The starting design was a 63-residue minibinder of two helices, laid along the helices of a methyl-accepting chemotaxis protein from Pseudomonadota.

Target sequence: MLKLRQQAENARSAVHASESTEQLSIQGSSVLEQATTEINRVAGSVETSSGILSKLGDSSDQIGSIVNTISDIADQTNLLALNAAIEAARAGEMGRGFAVVADEVRKLAERTSQSTGEISGIVKSIQDDSRSAIEAMRQMQELAGNSLQLADQARDAIQEIRSGARDVVQVVKEVSELLQQS

Starting binder: MTDKERLEKQIEKDEKDAEELKEAVDELSSVGGLTKEQTEELEELIDPIKEPIEATKEVAKTL

Predicted starting complex, target first:
């Protein structure tokens, strides 16, 4: 009598716990599905950002080419101004006003060349930062893939727990029937 | 296979599955695949999900 009552109480407790586990497993699966959706959204944003960074790299390369051309123009202007200053000096007093203008043009060309050098350094920094950001995006894509795999493993574990809860209910019902026959 | 043996085998499987869930949630949280709220919600489910294991052990003891 006491032993059979304790067995019946244990069986009802196991069934109740298994039914509660079923509901909790559904809840856990829902959280993991939400996480999977968010991870996929992050992966999409990473892909978009990689494209933007690649385009930034291309634009920076184009700016670098333009800066090189301006530097060449500045160097040529410097040489033209130098030649003009030489001819002005050869003209003596007749060329003094011309010499002042030639020297001012030469100084302007030197300033232009220095400024293009500074811009070239900025362009190089942008290119380096773009490459570093693209590598960071690649690492985020790998992390998103790993996260999806882990979410799948957690979902599979929850499904096995859910299946196990159903199996416990079945075995306990079979045991309960046998105990009633005694 | 006896009913006791069936329950003991199920207990062993369920303990393994619960540990696998805990490990997967811990790893997923550590790599940033879960928000703090999602991590807390899943962690709060782990102990209650184990209740059938303990209850099944009590049934198995009576056999």
């Amino acid at each position: 009598m006491l032993k059979l009552r304790q067995q019946a109480e244990n069986a009802r407790s196991a069934v109740h716990a298994s039914e509660s586990t079923e509901q909790l497993s559904i809840q856990g699966s829902s959280v993991l599905e939400q996480a999977t959706t968010e991870i996929n959204r992050v992966a999409g944003s990473v892909e978009t950002s990689s494209g933007i960074l690649s385009k930034l790299g291309d634009s920076s390369d184009q700016i670098g080419s333009i800066v090189n051309t301006i530097s060449d123009i500045a160097d040529q202007t410097n040489l033209l101004a130098l030649n003009a200053a030489i001819e002005a000096a050869r003209a003596g007093e007749m060329g003094r006003g011309f010499a002042v203008v030639a020297d001012e043009v030469r100084k302007l060309a030197e300033r232009t060349s220095q400024s293009t050098g500074e811009i070239s350094g900025i362009v190089k920094s942008i290119q380096d930062d773009s490459r570093s950001a693209i590598e960071a995006m690649r690492q985020m894509q790998e992390l998103a893939g790993n996260s999806l795999q882990l979410a799948d493993q957690a979902r599979d574990a929850i499904q096995e727990i859910r299946s196990g809860a159903r199996d416990v209910v079945q075995v306990v019902k079979e045991v309960s029937e046998l105990l009633q026959q005694s | 296979m006896t009913d006791k043996e069936r329950l003991e085998k199920q207990i062993e499987k369920d303990e393994k599955d619960a540990e696998e869930l805990k490990e997967a949630v811990d790893e997923l949280s550590s790599v940033g695949g879960l928000t703090k709220e999602q991590t807390e919600e899943l962690e709060e489910l782990i102990d209650p999900i184990k209740e059938p294991i303990e209850a099944t052990k009590e049934v198995a003891k009576t056999l």

Every structure and outcome here was computed, and none rests on a binding measurement.

The binder's first helix ran along the target from Val175 to Leu143, setting Leu7, Leu21, Ala24 and Leu28 against a largely nonpolar surface. Its second helix came back along the target's stretch from Glu38 to Gln7, with Leu42, Leu45, Ile49 and Pro52 facing the interface. Binder Arg6 and Lys13 formed salt bridges with target Glu174 and Glu160, respectively.

## Variant 1: D3A/E20R

In the binder's first helix, Asp3 lay against target Val175, close to the like charge of Glu174, while Glu20 grazed target Ala157. With both swapped, the modelled interface improved, and this became the best design so far.

Ala3 only brushed target Val171 and Val175, and Arg20 packed against Ala157. Removing negative charge opposite an acidic surface probably helped, though neither swap was tested alone.

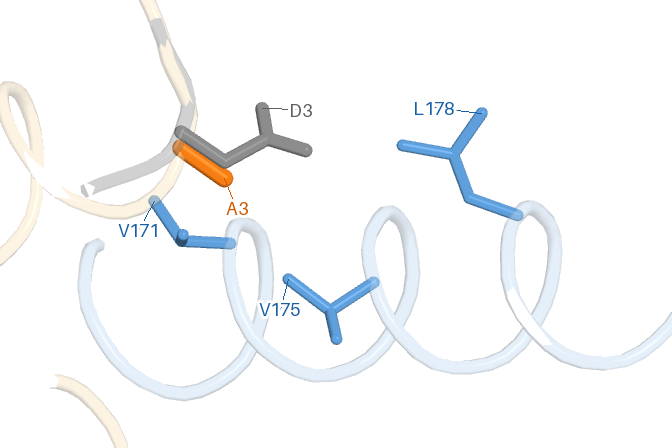
D3A near target Val171, Val175 and Leu178, with the old side chain gray, the new one orange and target residues blue. Dashes in these pictures mark polar contacts in a single prediction; the text counts only contacts that most of the models share.

## Variant 2: T62S

Near the binder's C-terminus, Thr62 rested on target Gln7 and made a backbone hydrogen bond to it. Serine ranked better and was carried forward.

Ser62 kept both interactions, while binder Val59 gained target Val172 and binder Leu21 lost Ala157. Dropping a methyl group may have let the helix end settle differently, but the local contacts offer no clear explanation.

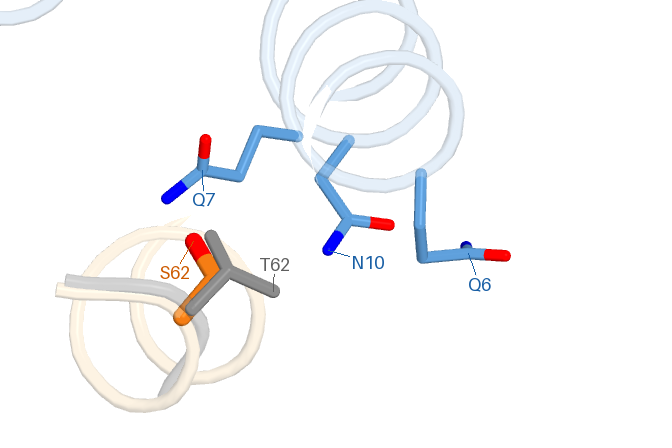
T62S beside target Gln6, Gln7 and Asn10.

## Variant 3: D14N/P48Q

Binder Asp14 skimmed target Glu160, Gly164 and Val168, and Pro48, in the second helix, lightly met target Thr21 and Leu24. The ranking hardly moved, so neither swap was kept.

Asn14 remained peripheral. Gln48 packed on target Leu24, but its neighbour Ile49 lost that contact and its backbone hydrogen bond to Thr21, perhaps making an even trade.

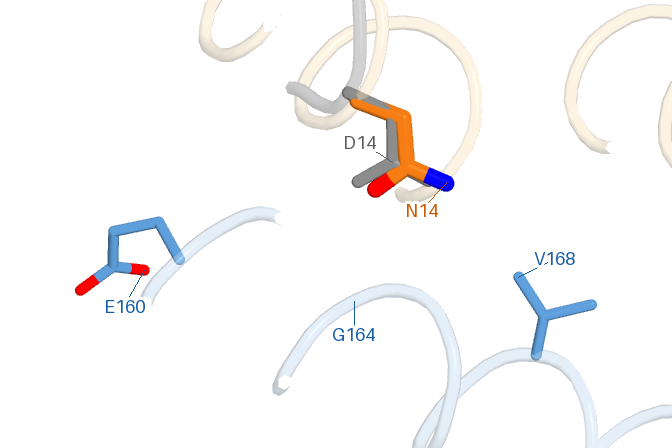
D14N with target Glu160, Gly164 and Val168.

## Variant 4: A24G/L45K/E58K

Binder Ala24 sat against target Gln153 and Ala154, Leu45 covered target Leu24 and Gln27, and Glu58 just reached target Asn10. This variant ranked far worse and was dropped.

No reliable pose emerged. Glycine tends to destabilize helices, and lysine would put a charge into nonpolar packing, so either could have contributed.

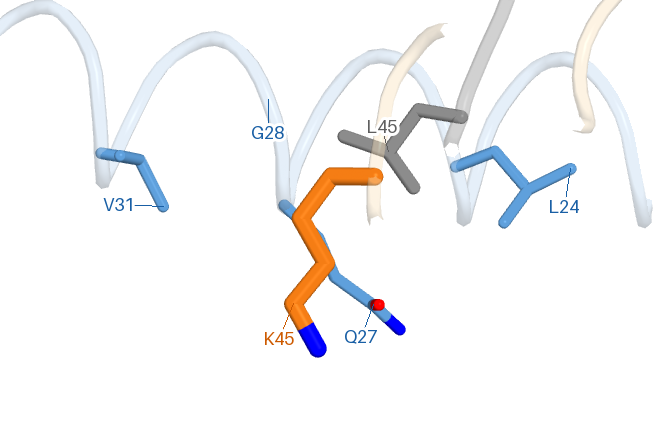
L45K with target Leu24, Gln27, Gly28 and Val31.

## Variant 5: V31N

At the end of the binder's first helix, Val31 leaned on target Leu143. Asparagine left the modelled interface about as good as before and was not adopted.

Asn31 met the same leucine, suggesting that this edge position could accept a polar side chain.

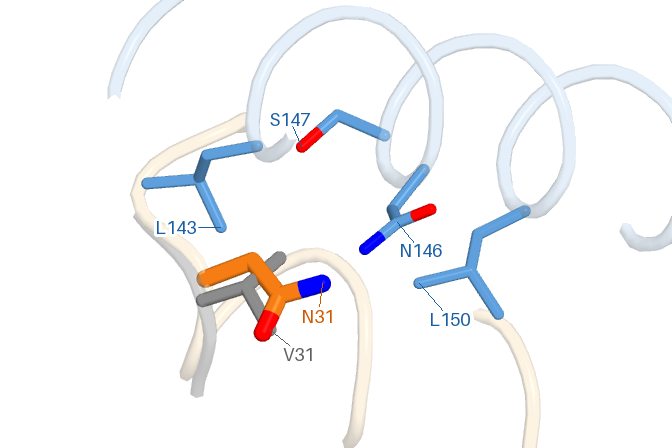
V31N among target Leu143, Asn146, Ser147 and Leu150.

## Variant 6: A24G/V25I/Q38I

Binder Ala24 packed on target Gln153 and Ala154, and Val25 grazed Ala154. Binder Gln38 lay against target Val31 and Ala35 and hydrogen-bonded to Glu38. The modelled interface deteriorated sharply, and the swaps were discarded.

The binder's placement was too uncertain to read contacts from. Glycine at 24 was again a suspect, but isoleucine at 38 also could not supply glutamine's side-chain hydrogen bond.

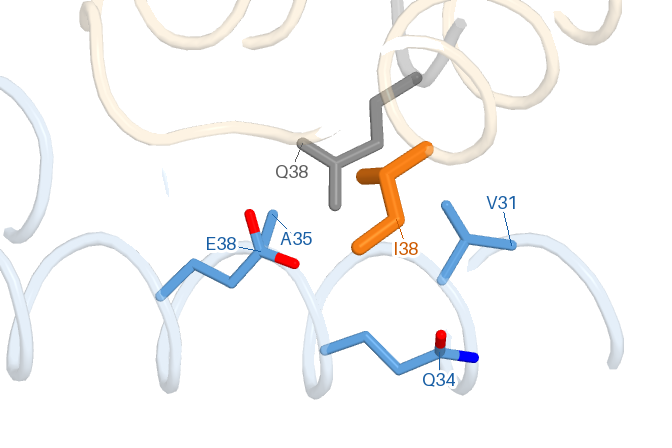
Q38I with target Val31, Gln34, Ala35 and Glu38.

## Variant 7: Q10S/G33W/I49L

Binder Gln10 packed on target Gly164 and Val168, and Gly33, in the connecting loop, brushed target Ala35, Ile39 and Ser147. Binder Ile49 nestled among target Thr21, Leu24, Ser25 and Ile161. The combination ranked worse and was set aside.

Trp33 reached target Ile39 and Val42 and hydrogen-bonded to Ser147. However, Ser10 scarcely met its partners, Leu49 kept only Thr21 and Ile161, and binder Gln38 lost its hydrogen bond. The added loop contacts apparently could not offset these losses.

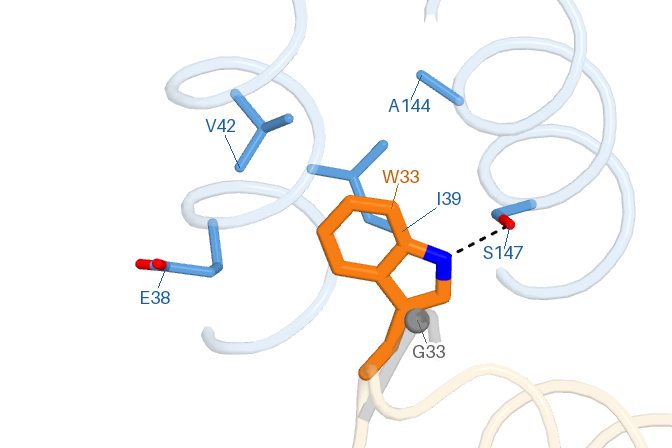
G33W with target Glu38, Ile39, Val42, Ala144 and Ser147.

## Variant 8: L7E/Q10I/K13I

Along the binder's first helix, Leu7 rested on target Val171, Gln10 met Gly164 and Val168, and Lys13 paired with Glu160. A much worse ranking ruled out this set.

The prediction gave no dependable arrangement. Plausibly the chemistry was mismatched, with an acid facing a valine and a hydrocarbon facing a glutamate, though the blame cannot be divided.

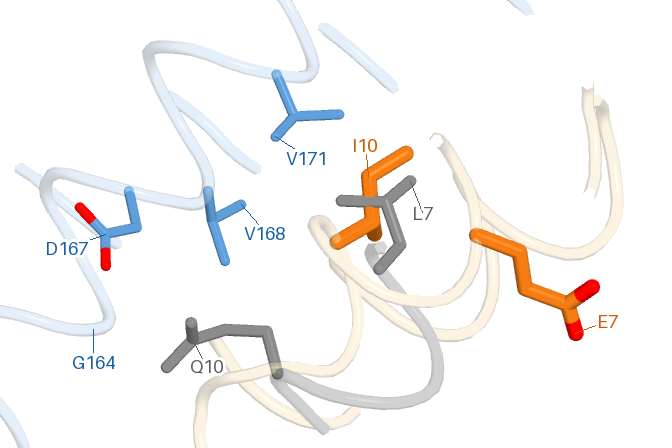
Q10I and L7E, laid onto the earlier design's pose, with target Gly164, Asp167, Val168 and Val171.

## Variant 9: A3V/K13R/P52D

Binder Ala3 brushed target Val171 and Val175, Lys13 bridged to Glu160, and Pro52 lay on target Ala17, Ser18 and Thr21. The variant ranked about level, leaving the best design so far in place.

Val3 packed on target Val175, and Asp52 hydrogen-bonded to Ser20 and Thr21, whose hydroxyls suit a carboxylate. Arg13 found no steady partner. Gains and losses may have cancelled.

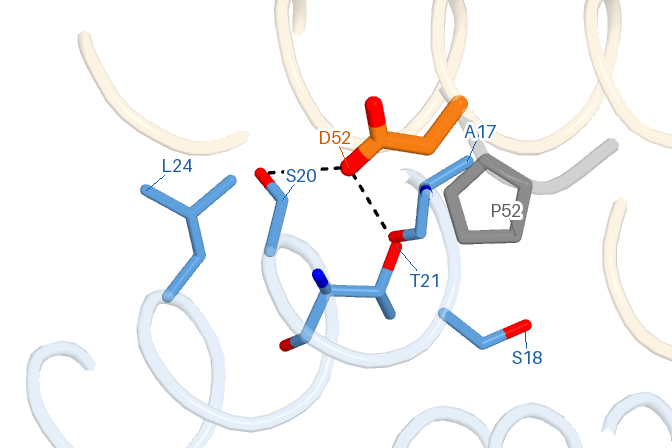
P52D with target Ala17, Ser18, Ser20, Thr21 and Leu24.

## Variant 10: Q38V/P48D

Binder Gln38 packed on target Val31 and Ala35 and hydrogen-bonded to Glu38, while Pro48 grazed target Thr21 and Leu24. Here the modelled interface deteriorated greatly, and both swaps were rejected.

Val38 touched target Gln34, Ala35 and Glu38 without the hydrogen bond, and Asp48 set a charge against Leu24. Either could have been costly. Since glutamine had been tolerated at 48, losing the proline was a less likely cause.

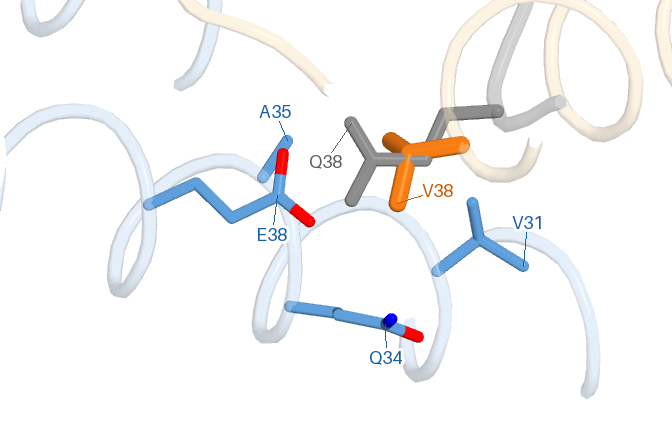
Q38V beside target Val31, Gln34, Ala35 and Glu38.

## Variant 11: A18I

Binder Ala18, midway along the first helix, only just reached target Ile161. Isoleucine made no real difference to the ranking and was not retained.

Ile18 packed against Ile161, a natural nonpolar match, but binder Ile49 lost its backbone hydrogen bond to target Thr21, possibly offsetting the gain.

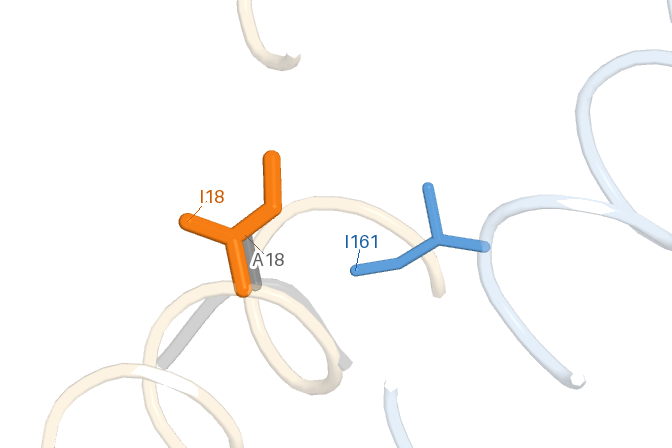
A18I next to target Ile161.

## Variant 12: A3P

Near the binder's N-terminus, Ala3 lightly touched target Val171 and Val175. With proline, the modelled interface held steady, and alanine stayed.

Pro3 packed on target Val175. Proline is often accommodated in a helix's first turn, where the backbone amide it lacks is not needed for helical hydrogen bonding.

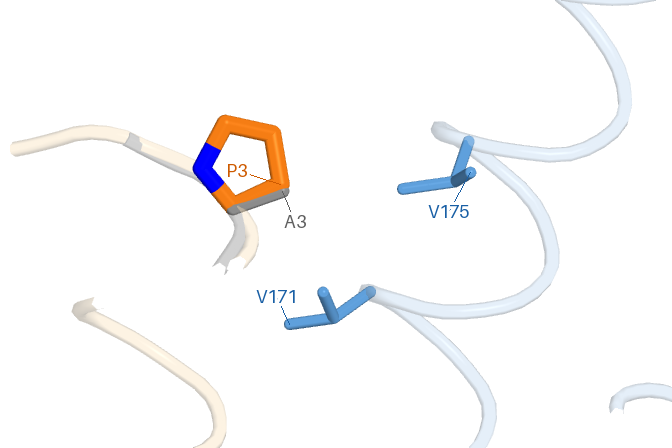
A3P beside target Val171 and Val175.

## Variant 13: Q10E/I49L

Binder Gln10 lay on target Gly164 and Val168. Binder Ile49 contacted target Leu24, Ser25 and Ile161, as well as Thr21, with which it made a backbone hydrogen bond. The pair ranked far worse and went no further.

Glu10 sat close to target Asp167, where repulsion would be expected. Leu49 again lacked the Leu24 and Ser25 contacts and the hydrogen bond. The charge clash might explain the steeper fall than in variant 7, but neither swap was isolated.

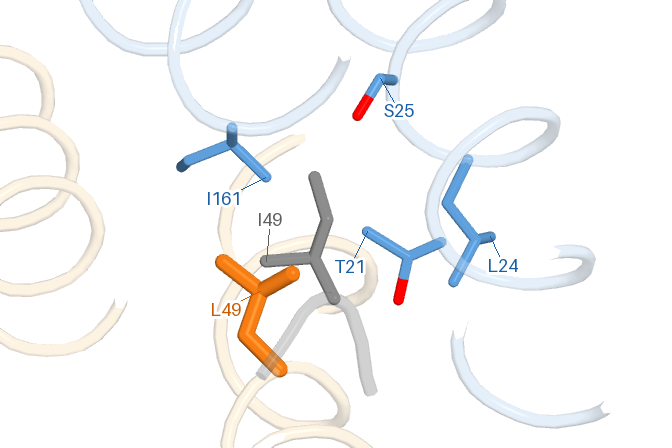
I49L among target Thr21, Leu24, Ser25 and Ile161.

## Variant 14: V31N/V59L

Binder Val31 touched target Leu143, and Val59, late in the second helix, spanned target Asn10 and Val172. The ranking was essentially unchanged, so the best design so far stood.

Asn31 kept its contact, while Leu59 exchanged target Val172 for Ala11, apparently relocating the packing without adding to it.

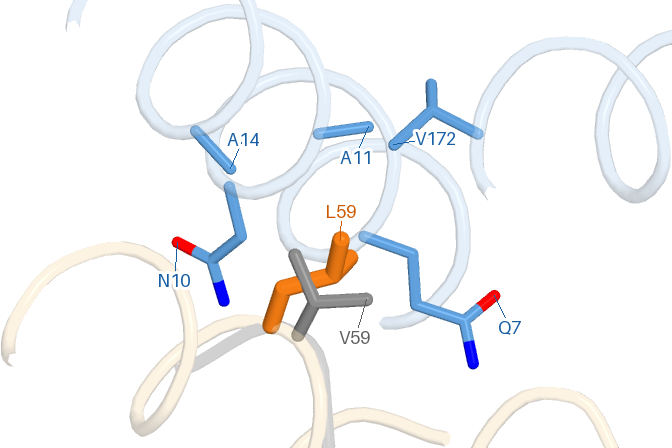
V59L with target Gln7, Asn10, Ala11, Ala14 and Val172.

## Variant 15: D17A/V31N/P52M

Binder Asp17 packed on target Ile161 and on Glu160, a like charge. Binder Val31 met target Leu143, and Pro52 covered target Ala17, Ser18 and Thr21. The modelled interface improved, and all three swaps entered the best design so far.

Ala17 kept target Ile161 without the repulsion, and binder Arg20 took over the Glu160 salt bridge from Lys13. Met52 retained proline's partners and extended to target Ala165. As V31N had been neutral alone, charge relief, longer nonpolar reach or both probably accounted for the gain.

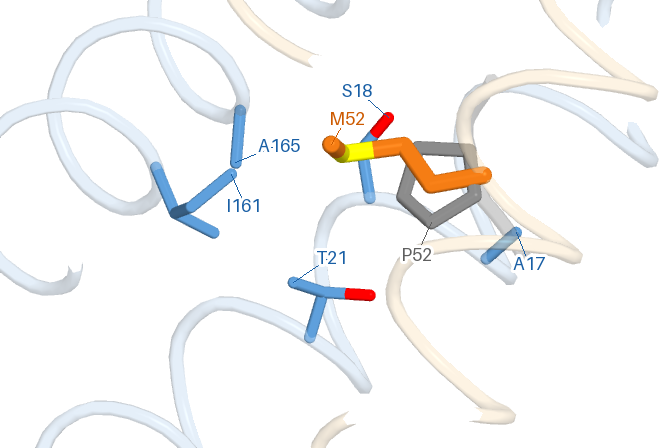
P52M with target Ala17, Ser18, Thr21, Ile161 and Ala165.

## Variant 16: V59W

Binder Val59 still rested on target Asn10 and Val172. Tryptophan ranked much the same and was not taken up.

Trp59 added target Ala11, Val171 and Val175, but binder Arg6 lost Val171 and Leu63 lost Val175. The large ring seemed to take over surface that other binder residues had already covered.

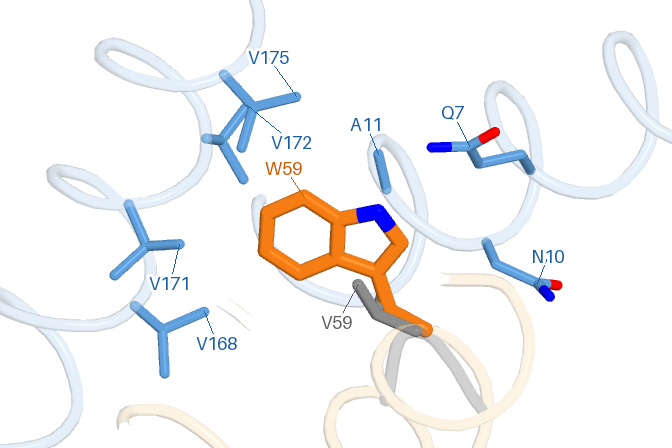
V59W with target Asn10, Ala11, Val171, Val172 and Val175.

## The final design and what this target wants

The best design overall was variant 15, carrying D3A/D17A/E20R/V31N/P52M/T62S. It ranked far better than the start, and its interface was predicted with confidence.

Final binder: MTAKERLEKQIEKDEKAAERLKEAVDELSSNGGLTKEQTEELEELIDPIKEMIEATKEVAKSL

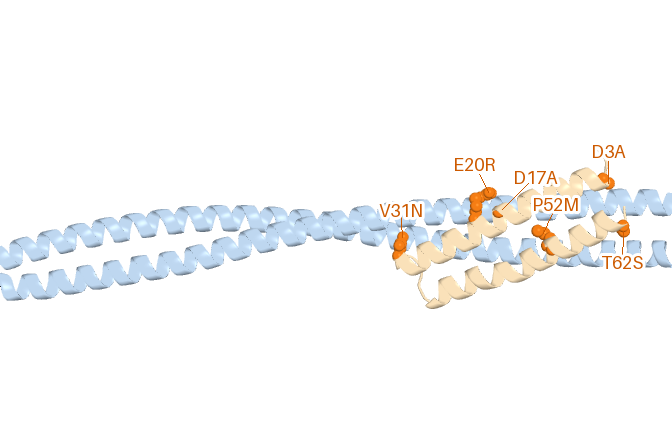
The whole final complex, with the target pale blue, the binder pale orange and side chains that differ from the start as orange spheres.

The predictions favored a nonpolar core. Binder Leu7 covered target Val171, Leu21, Ala24 and Leu28 lined the target stretch from Ser147 to Ile158, and Leu42, Leu45, Ile49 and Met52 faced target residues from Ala17 to Leu32 and across to Ile158, Ile161 and Ala165. These assignments came from contacts and combined swaps, since none of these positions was changed alone.

Around that core, the predictions favored arginines at binder positions 6 and 20 opposite target Glu174 and Glu160, uncharged residues at 3 and 17, glutamine at 10 and 38, and serine at 62. Position 31 accepted a polar residue, and extra bulk at 18 or 59 brought no predicted benefit.

The main thing to avoid appeared to be acidic side chains facing target Glu160, Asp167 or Glu174. Glycine at binder position 24, leucine at 49, charges at 7, 45 or 48, and branched hydrocarbons at 38 also warrant caution, as each appeared only in combinations that ranked worse.